Interviewer: The target is an HTH_3 family transcriptional regulator from Bacteroidota, or possibly one domain of it: MQNFSVKISRLDYEIINRVRKLREKKGISQRELSELMNLSKSFVGKVEALGQPDKYSIRHLALIAKALKLKSLYQLLPKFIPKEDIIEIKYQKIPKKNKDGNESKQLEERIIKIHSI

The starting binder is a 125-residue nanobody: EVQLVESGGGLVQAGGSLRLFCAASGFTIDDYVMAWLRQAPGKRREWVAYIIGDDFPDYADSVRDRFTISRDNAKNTVSLQMNSLKPEDTAIYFCAAQKSPPFRGLEYAEGYDHWGQGTQVTVSS

Modelled complex:
Amino acid sequence: MQNFSVKISRLDYEIINRVRKLREKKGISQRELSELMNLSKSFVGKVEALGQPDKYSIRHLALIAKALKLKSLYQLLPKFIPKEDIIEIKYQKIPKKNKDGNESKQLEERIIKIHSI
Amino acid sequence: EVQLVESGGGLVQAGGSLRLFCAASGFTIDDYVMAWLRQAPGKRREWVAYIIGDDFPDYADSVRDRFTISRDNAKNTVSLQMNSLKPEDTAIYFCAAQKSPPFRGLEYAEGYDHWGQGTQVTVSS
Repeated sequence: MQNFSVKISRLDYEIINRVRKLREKKGISQRELSELMNLSKSFVGKVEALGQPDKYSIRHLALIAKALKLKSLYQLLPKFIPKEDIIEIKYQKIPKKNKDGNESKQLEERIIKIHSI
Repeated sequence: EVQLVESGGGLVQAGGSLRLFCAASGFTIDDYVMAWLRQAPGKRREWVAYIIGDDFPDYADSVRDRFTISRDNAKNTVSLQMNSLKPEDTAIYFCAAQKSPPFRGLEYAEGYDHWGQGTQVTVSS
């Protein structure tokens, strides 16, 4: 079992999670959102993955708001200022379980620990 | 053998405050993501807050700035301070625990392994 670590801004973490939550609530896949943004089909998937450096730019927030038909860009931003600047996420990659309970060949990321630097 | 027991619920007028407590037994909460979820009458259970590790909380937008989740690993407890309560906060509040949580989906009830029985919070107008 392999342990991994990544550093990410607390604000990027928050925005990425907010986009993911809104996308999932509307039933829109990572690929669908990437296509609605007129970007590479893998773009949203790379941003949401822990081991990838990809982040949303300010321009991307406007594309996301249009793609998700949001009323305001504020829906993508926290209403608070994070206390932390950079966080470190320690995680593992473990096999996903199929709907029948068997392990798939695809991996998913599981959090071990998060702390501020 | 593993139990989560909530307490501190009750009836309060709008604008008031309550503090909920969750006591864990049969396991230590140190390595768990602890969370509060709630279920209003006729509604699906919804996420309220979780805390990762010692000091990494997150909140549903509807309660942010009004609710504060805290953990006390020495007492093996989690609490939820609820301020500026509104009638729409009326619900049964559940404490839940999840070990080795996925990076995505901490707000989803399906990921939590241990649950308390719930404590009723009623906010009258």

Where do they meet?

Designer: The nanobody's CDR2 and CDR3 loops, with some framework, cover a helical face that includes target R10, Y13, R20, K21 and E24, and a strand running from target E109 to H115. Numbering is sequential along each chain and follows no antibody scheme. The structures and binding effects, however plausible, are computed rather than measured.

Interviewer: In CDR3, binder R104 rests against target R20 and hydrogen-bonds to the backbone of target E48. Is R104G likely to hurt the interaction?

Designer: No, it is predicted to help greatly. Glycine only grazes target N17 and R20, and the pose shifts. Binder Y50 gains a hydrogen bond to target Y13, binder D58 a salt bridge to target R10, and binder F103 contact with target E48, though binder E107 loses its bridge to target R20. Removing a bulky positive group beside an arginine probably lets the binder settle better. This variant becomes the parent, the design on which further replacements are made.

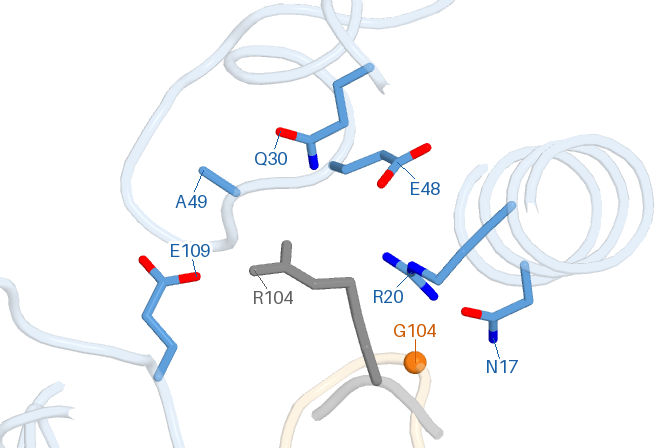
R104G beside target N17, R20, Q30, E48, A49 and E109, with the old side chain gray, the new orange and target residues blue. In every panel, a dashed line is a polar contact in that particular model; the text follows the consensus of the predictions, so the two can differ.

Interviewer: Binder Y108 lies against target E24 and hydrogen-bonds to it. Is the Y108I variant predicted to bind more tightly than the parent?

Designer: No, far less tightly, and no reliable bound arrangement emerges. Isoleucine is shorter and has no hydroxyl to offer the carboxylate, which may explain the loss.

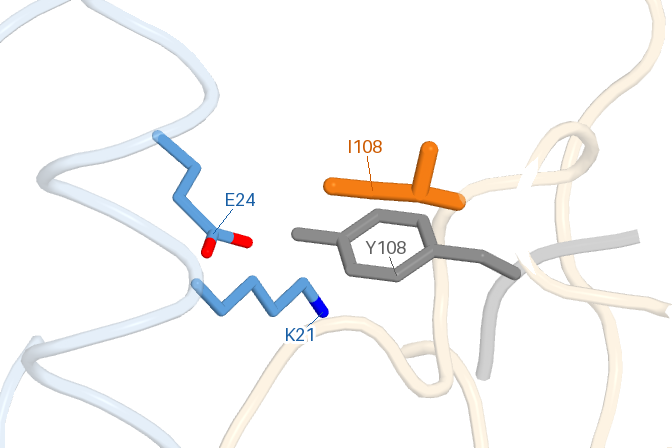
Y108I beside target K21 and E24.

Interviewer: Binder S100 makes a backbone hydrogen bond with target R110. Should I expect S100P to boost binding?

Designer: No, expect a steep decline. The binder can no longer be placed with confidence. Proline removes the backbone NH and restricts the backbone's angles, so it may distort CDR3 where it meets the target strand.

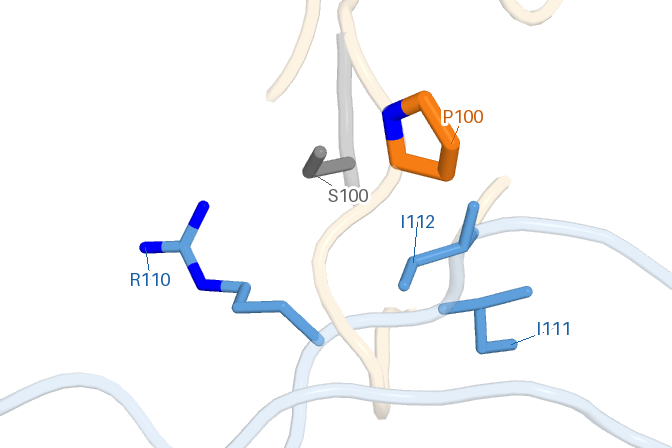
S100P laid onto the parent's pose, with target R110, I111 and I112.

Interviewer: Binder G104 only brushes target N17 and R20. Does predicted binding survive G104Y intact?

Designer: No, it weakens sharply. Tyrosine contacts target Y13, I16, N17, R20 and E48, but the pose moves. Binder Y50 loses its hydrogen bond to target Y13. Binder F103 gains a backbone bond to that tyrosine while losing its contacts with target E48 and E109. Since both arginine and tyrosine trail glycine, bulk here seems to cost more than its extra contacts return.

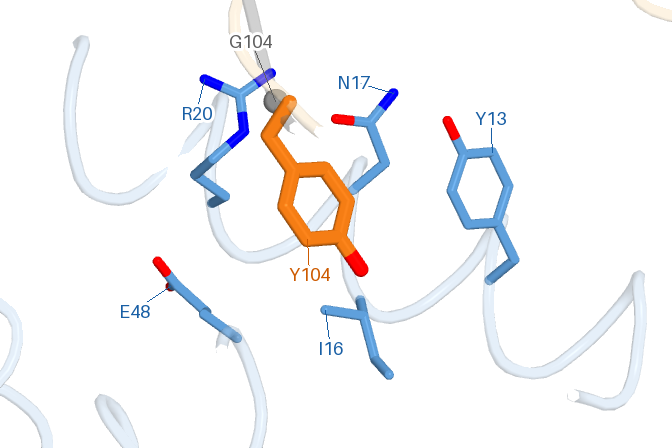
G104Y among target Y13, I16, N17, R20 and E48.

Interviewer: Binder P101 shares a backbone-to-backbone hydrogen bond with target I111. Does P101S strengthen the modelled hold on the target?

Designer: No, predicted binding gets much weaker, with no dependable pose. Serine has the same backbone carbonyl, so proline's contribution is probably the ring that holds that carbonyl in position.

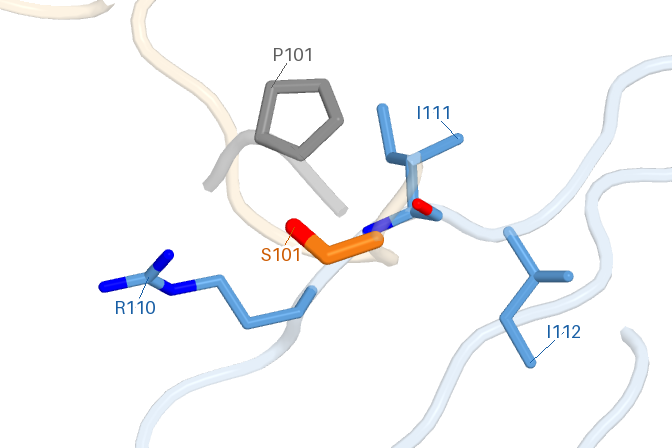
P101S laid onto the parent's pose, with target R110, I111 and I112.

Interviewer: Binder F103 nestles among target Y13, I16, R20, E48, L50 and I111, and its backbone pairs with that of target E109. Is F103A likely to hurt the interaction?

Designer: Yes, it likely hurts badly, and no convincing complex is predicted. The ring spans the target's helices and strand, and a lone methyl group would presumably leave most of that space empty.

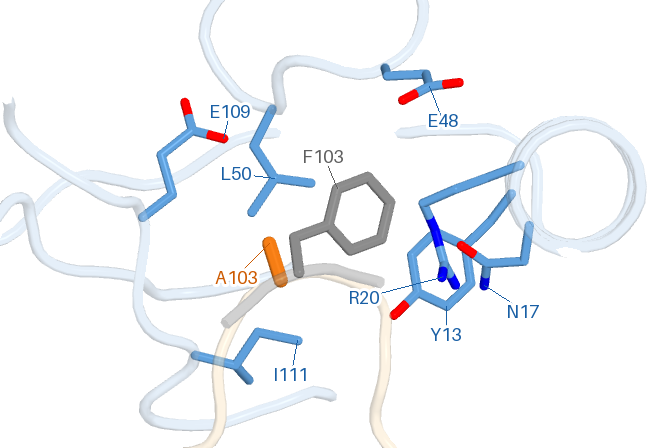
F103A among target Y13, N17, R20, E48, L50, E109 and I111.

Interviewer: In CDR2, binder F56 sits against target R10, Y13, I87 and I114. Is the F56N variant expected to bind more tightly than the parent?

Designer: No, much less tightly, and its placement becomes uncertain. Small, polar asparagine is probably a poor cover for a patch made of isoleucines, an aromatic ring and an arginine's long side chain.

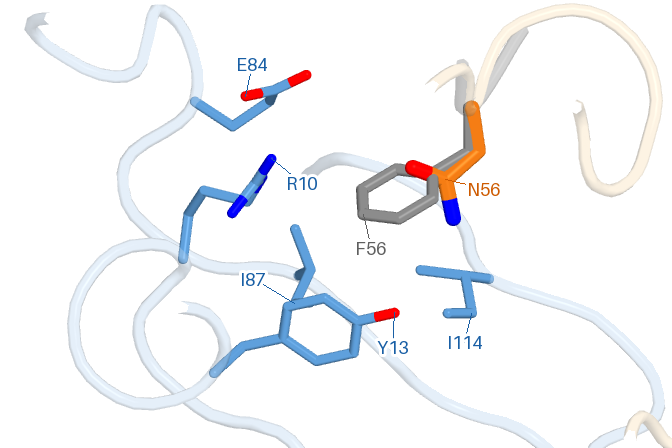
F56N laid onto the parent's pose, with target R10, Y13, E84, I87 and I114.

Interviewer: Back at binder P101, with its backbone bond to target I111, should I expect P101D to boost binding?

Designer: No, expect a large drop, without a trustworthy pose. An acid might seem to suit nearby target R110, but any attraction apparently fails to make up for losing proline's rigid, nonpolar ring.

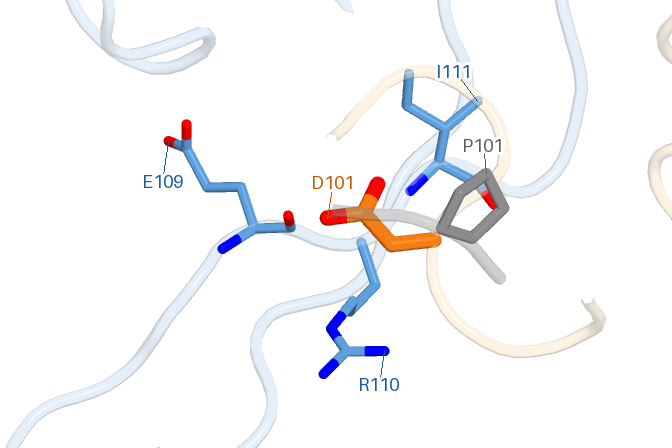
P101D laid onto the parent's pose, with target E109, R110 and I111.

Interviewer: Binder I29, in CDR1, makes no lasting contact with the target. Does predicted binding survive I29V intact?

Designer: Yes, and it improves, so this variant becomes the parent. Valine, one carbon smaller, makes no lasting contact either, and binder F103 loses its backbone bond to target E109. The contacts don't explain the gain.

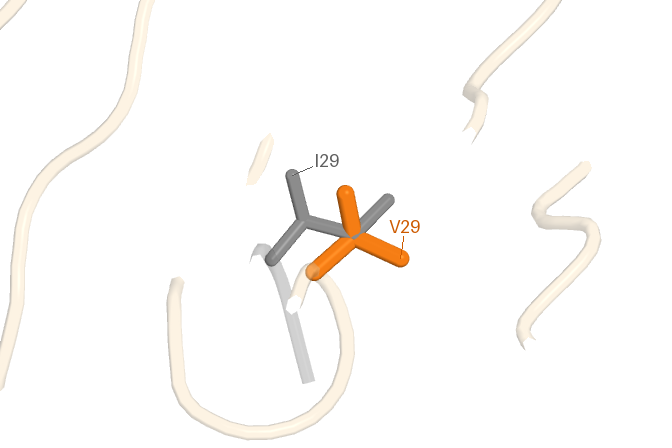
I29V, with no target residue close enough to be drawn.

Interviewer: Binder F103 now touches target Y13, I16, E48, L50 and I111. Does F103I strengthen the computed hold?

Designer: No, predicted binding gets far weaker. Isoleucine keeps target L50 and I111 and reaches R20 and E109, but gives up Y13, I16 and E48. Binder F56 picks up target E84, while binder Y50 loses its bond to target Y13. Being hydrophobic is apparently insufficient here without the ring's breadth.

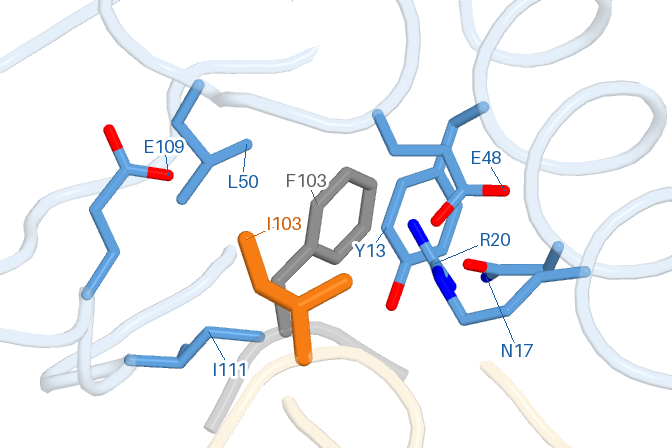
F103I among target Y13, N17, R20, E48, L50, E109 and I111.

Interviewer: In this parent, binder P101 leans on target I111 as well as bonding to its backbone. Is P101Y likely to hurt the interaction?

Designer: Yes, it likely does serious harm, leaving no well-defined pose. Small polar, acidic and aromatic replacements all fare poorly, which suggests that the loop depends on proline's shape.

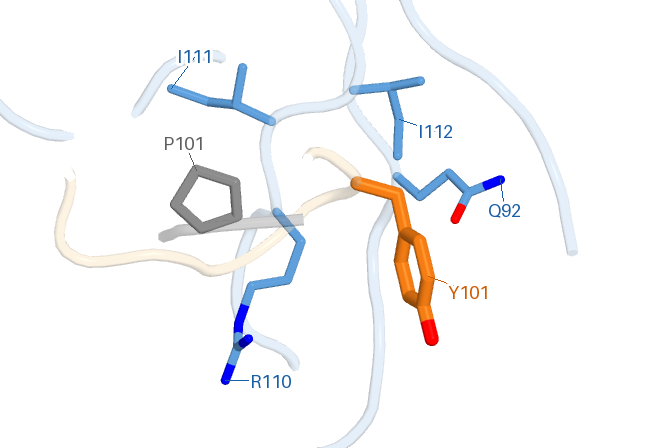
P101Y laid onto the parent's pose, with target Q92, R110, I111 and I112.

Interviewer: Binder F56 covers target R10, I87 and I114 here. Is the F56M variant predicted to bind more tightly than the parent?

Designer: No, far less tightly. Methionine retains target R10 and I114 but misses I87, and the bond from binder Y50 to target Y13 disappears. Like asparagine, this flexible chain probably cannot supply the flat surface the patch favors.

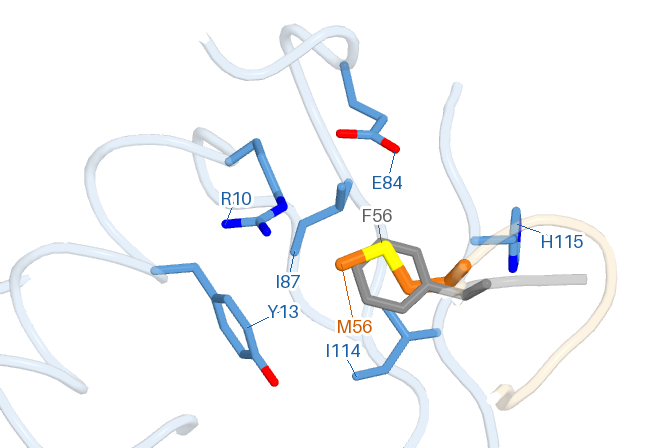
F56M beside target R10, Y13, E84, I87, I114 and H115.

Interviewer: Binder L106, in CDR3, makes only glancing contact with target Y13 and I111. Should I expect L106G to boost binding?

Designer: No, expect a severe decline, with the bound position unresolved. Such light contacts don't account for that. Leucine may brace the loop, whereas glycine could leave it too mobile.

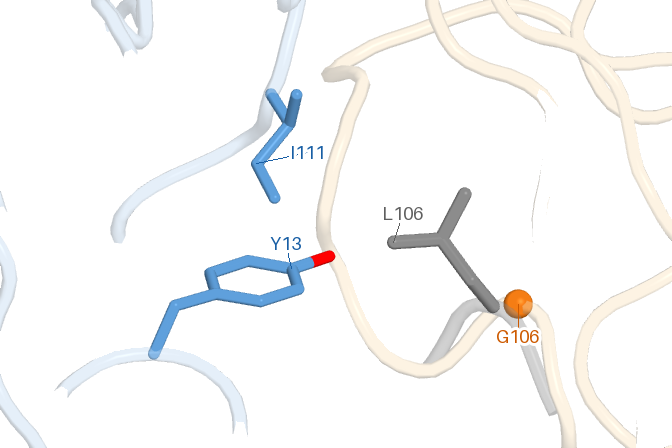
L106G laid onto the parent's pose, with target Y13 and I111.

Interviewer: Binder P102 presses against target R110. Does modelled binding survive P102L intact?

Designer: No, it weakens greatly, and the prediction settles on no clear pose. Leucine could offer similar nonpolar contact, so the likelier loss is the stiffness that consecutive prolines give CDR3.

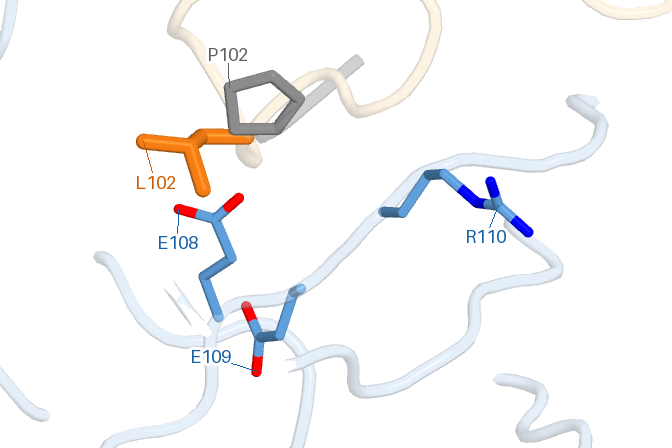
P102L beside target E108, E109 and R110.

Interviewer: In CDR2, binder D54 skims target K113, I114 and H115. Does D54G strengthen the predicted hold?

Designer: Yes, predicted binding strengthens, and this variant becomes the parent. Glycine skims the same residues, but binder G53 gains a backbone-to-backbone hydrogen bond with target I114, and binder I52 now meets target K113. Glycine's freedom probably lets the loop align with the strand, outweighing any benefit of an acid near that lysine.

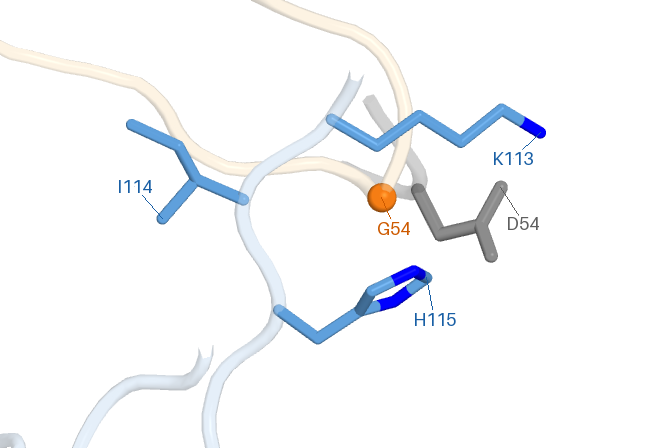
D54G beside target K113, I114 and H115.

Interviewer: Given that backbone bond between binder G53 and target I114, is G53D likely to hurt the interaction?

Designer: Yes, it likely hurts it. Aspartate keeps the bond and contacts target K113, and binder F103 regains its backbone bond to target E109. However, binder F103 loses packing with target I16 and E48, as does binder P101 with target I111. A side chain here may nudge the binder enough to loosen CDR3.

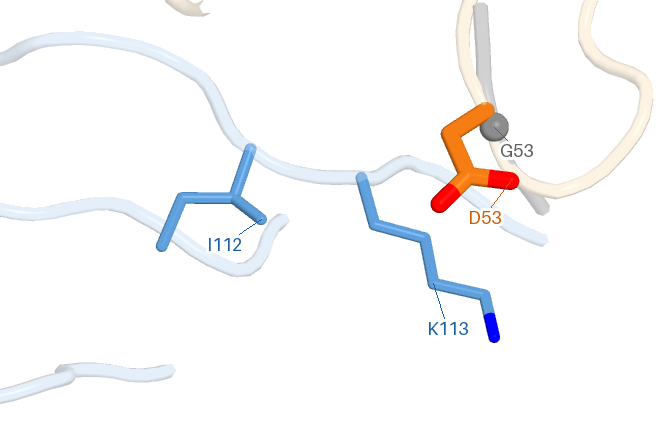
G53D beside target I112 and K113.

Interviewer: In the parent, binder F103 still lies among target Y13, I16, E48, L50 and I111. Is the F103R variant expected to bind more tightly?

Designer: No, much less tightly. Arginine keeps target L50 and I111 and bonds to the backbones of target E48 and E109, but leaves Y13 and I16. Binder Y50 and F56 also lose contact with target Y13. The new hydrogen bonds probably cannot repay the lost ring and the cost of placing a charge among nonpolar groups.

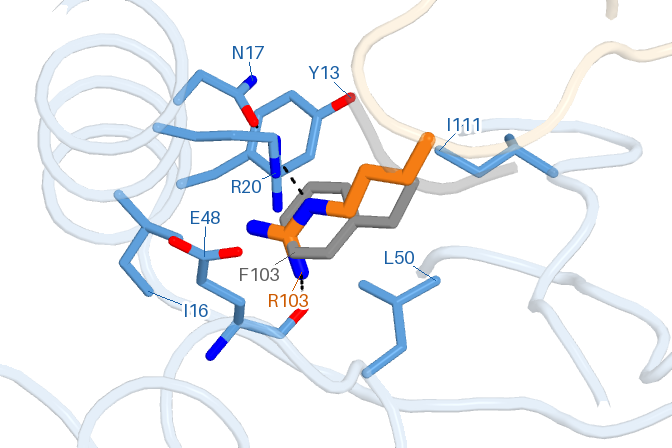
F103R among target Y13, I16, N17, R20, E48, L50 and I111.

Interviewer: Which design comes out best overall?

Designer: The one carrying R104G, I29V and D54G, which is predicted to bind far better than the start: EVQLVESGGGLVQAGGSLRLFCAASGFTVDDYVMAWLRQAPGKRREWVAYIIGGDFPDYADSVRDRFTISRDNAKNTVSLQMNSLKPEDTAIYFCAAQKSPPFGGLEYAEGYDHWGQGTQVTVSS

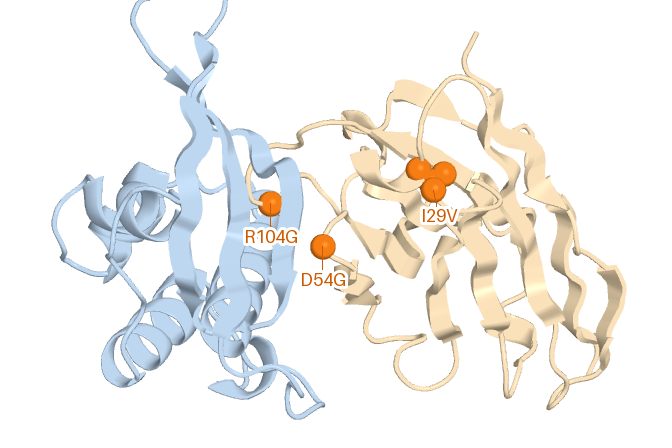
The whole final complex, with the target pale blue, the binder pale orange and side chains that differ from the start as orange spheres.

Interviewer: What does this target want from a binder?

Designer: The predictions favor phenylalanine at binder positions 56 and 103, the first against target R10, Y13, I87 and I114, the second against target Y13, I16, E48, L50 and I111. They also favor backbone hydrogen bonds along the target strand, joining binder S100, P101 and G53 to target R110, I111 and I114 respectively. Binder P102 and L106 are worth keeping, probably for loop shape.

Around that core, binder Y108 hydrogen-bonds to target E24, and binder Y50 to target Y13. Binder D58, D61 and E107 form salt bridges with target R10, R18 and K21 respectively, though no variant isolates the contribution of those acids or of Y50.

Glycine is favored at binder 53, 54 and 104, where it seems to let neighbors fit, and valine at binder 29 for unclear reasons. The predictions argue against bulk at binder 104, proline at 100, and giving up either central phenylalanine, Y108 or the prolines at 101 and 102, even for a side chain that offers new contacts.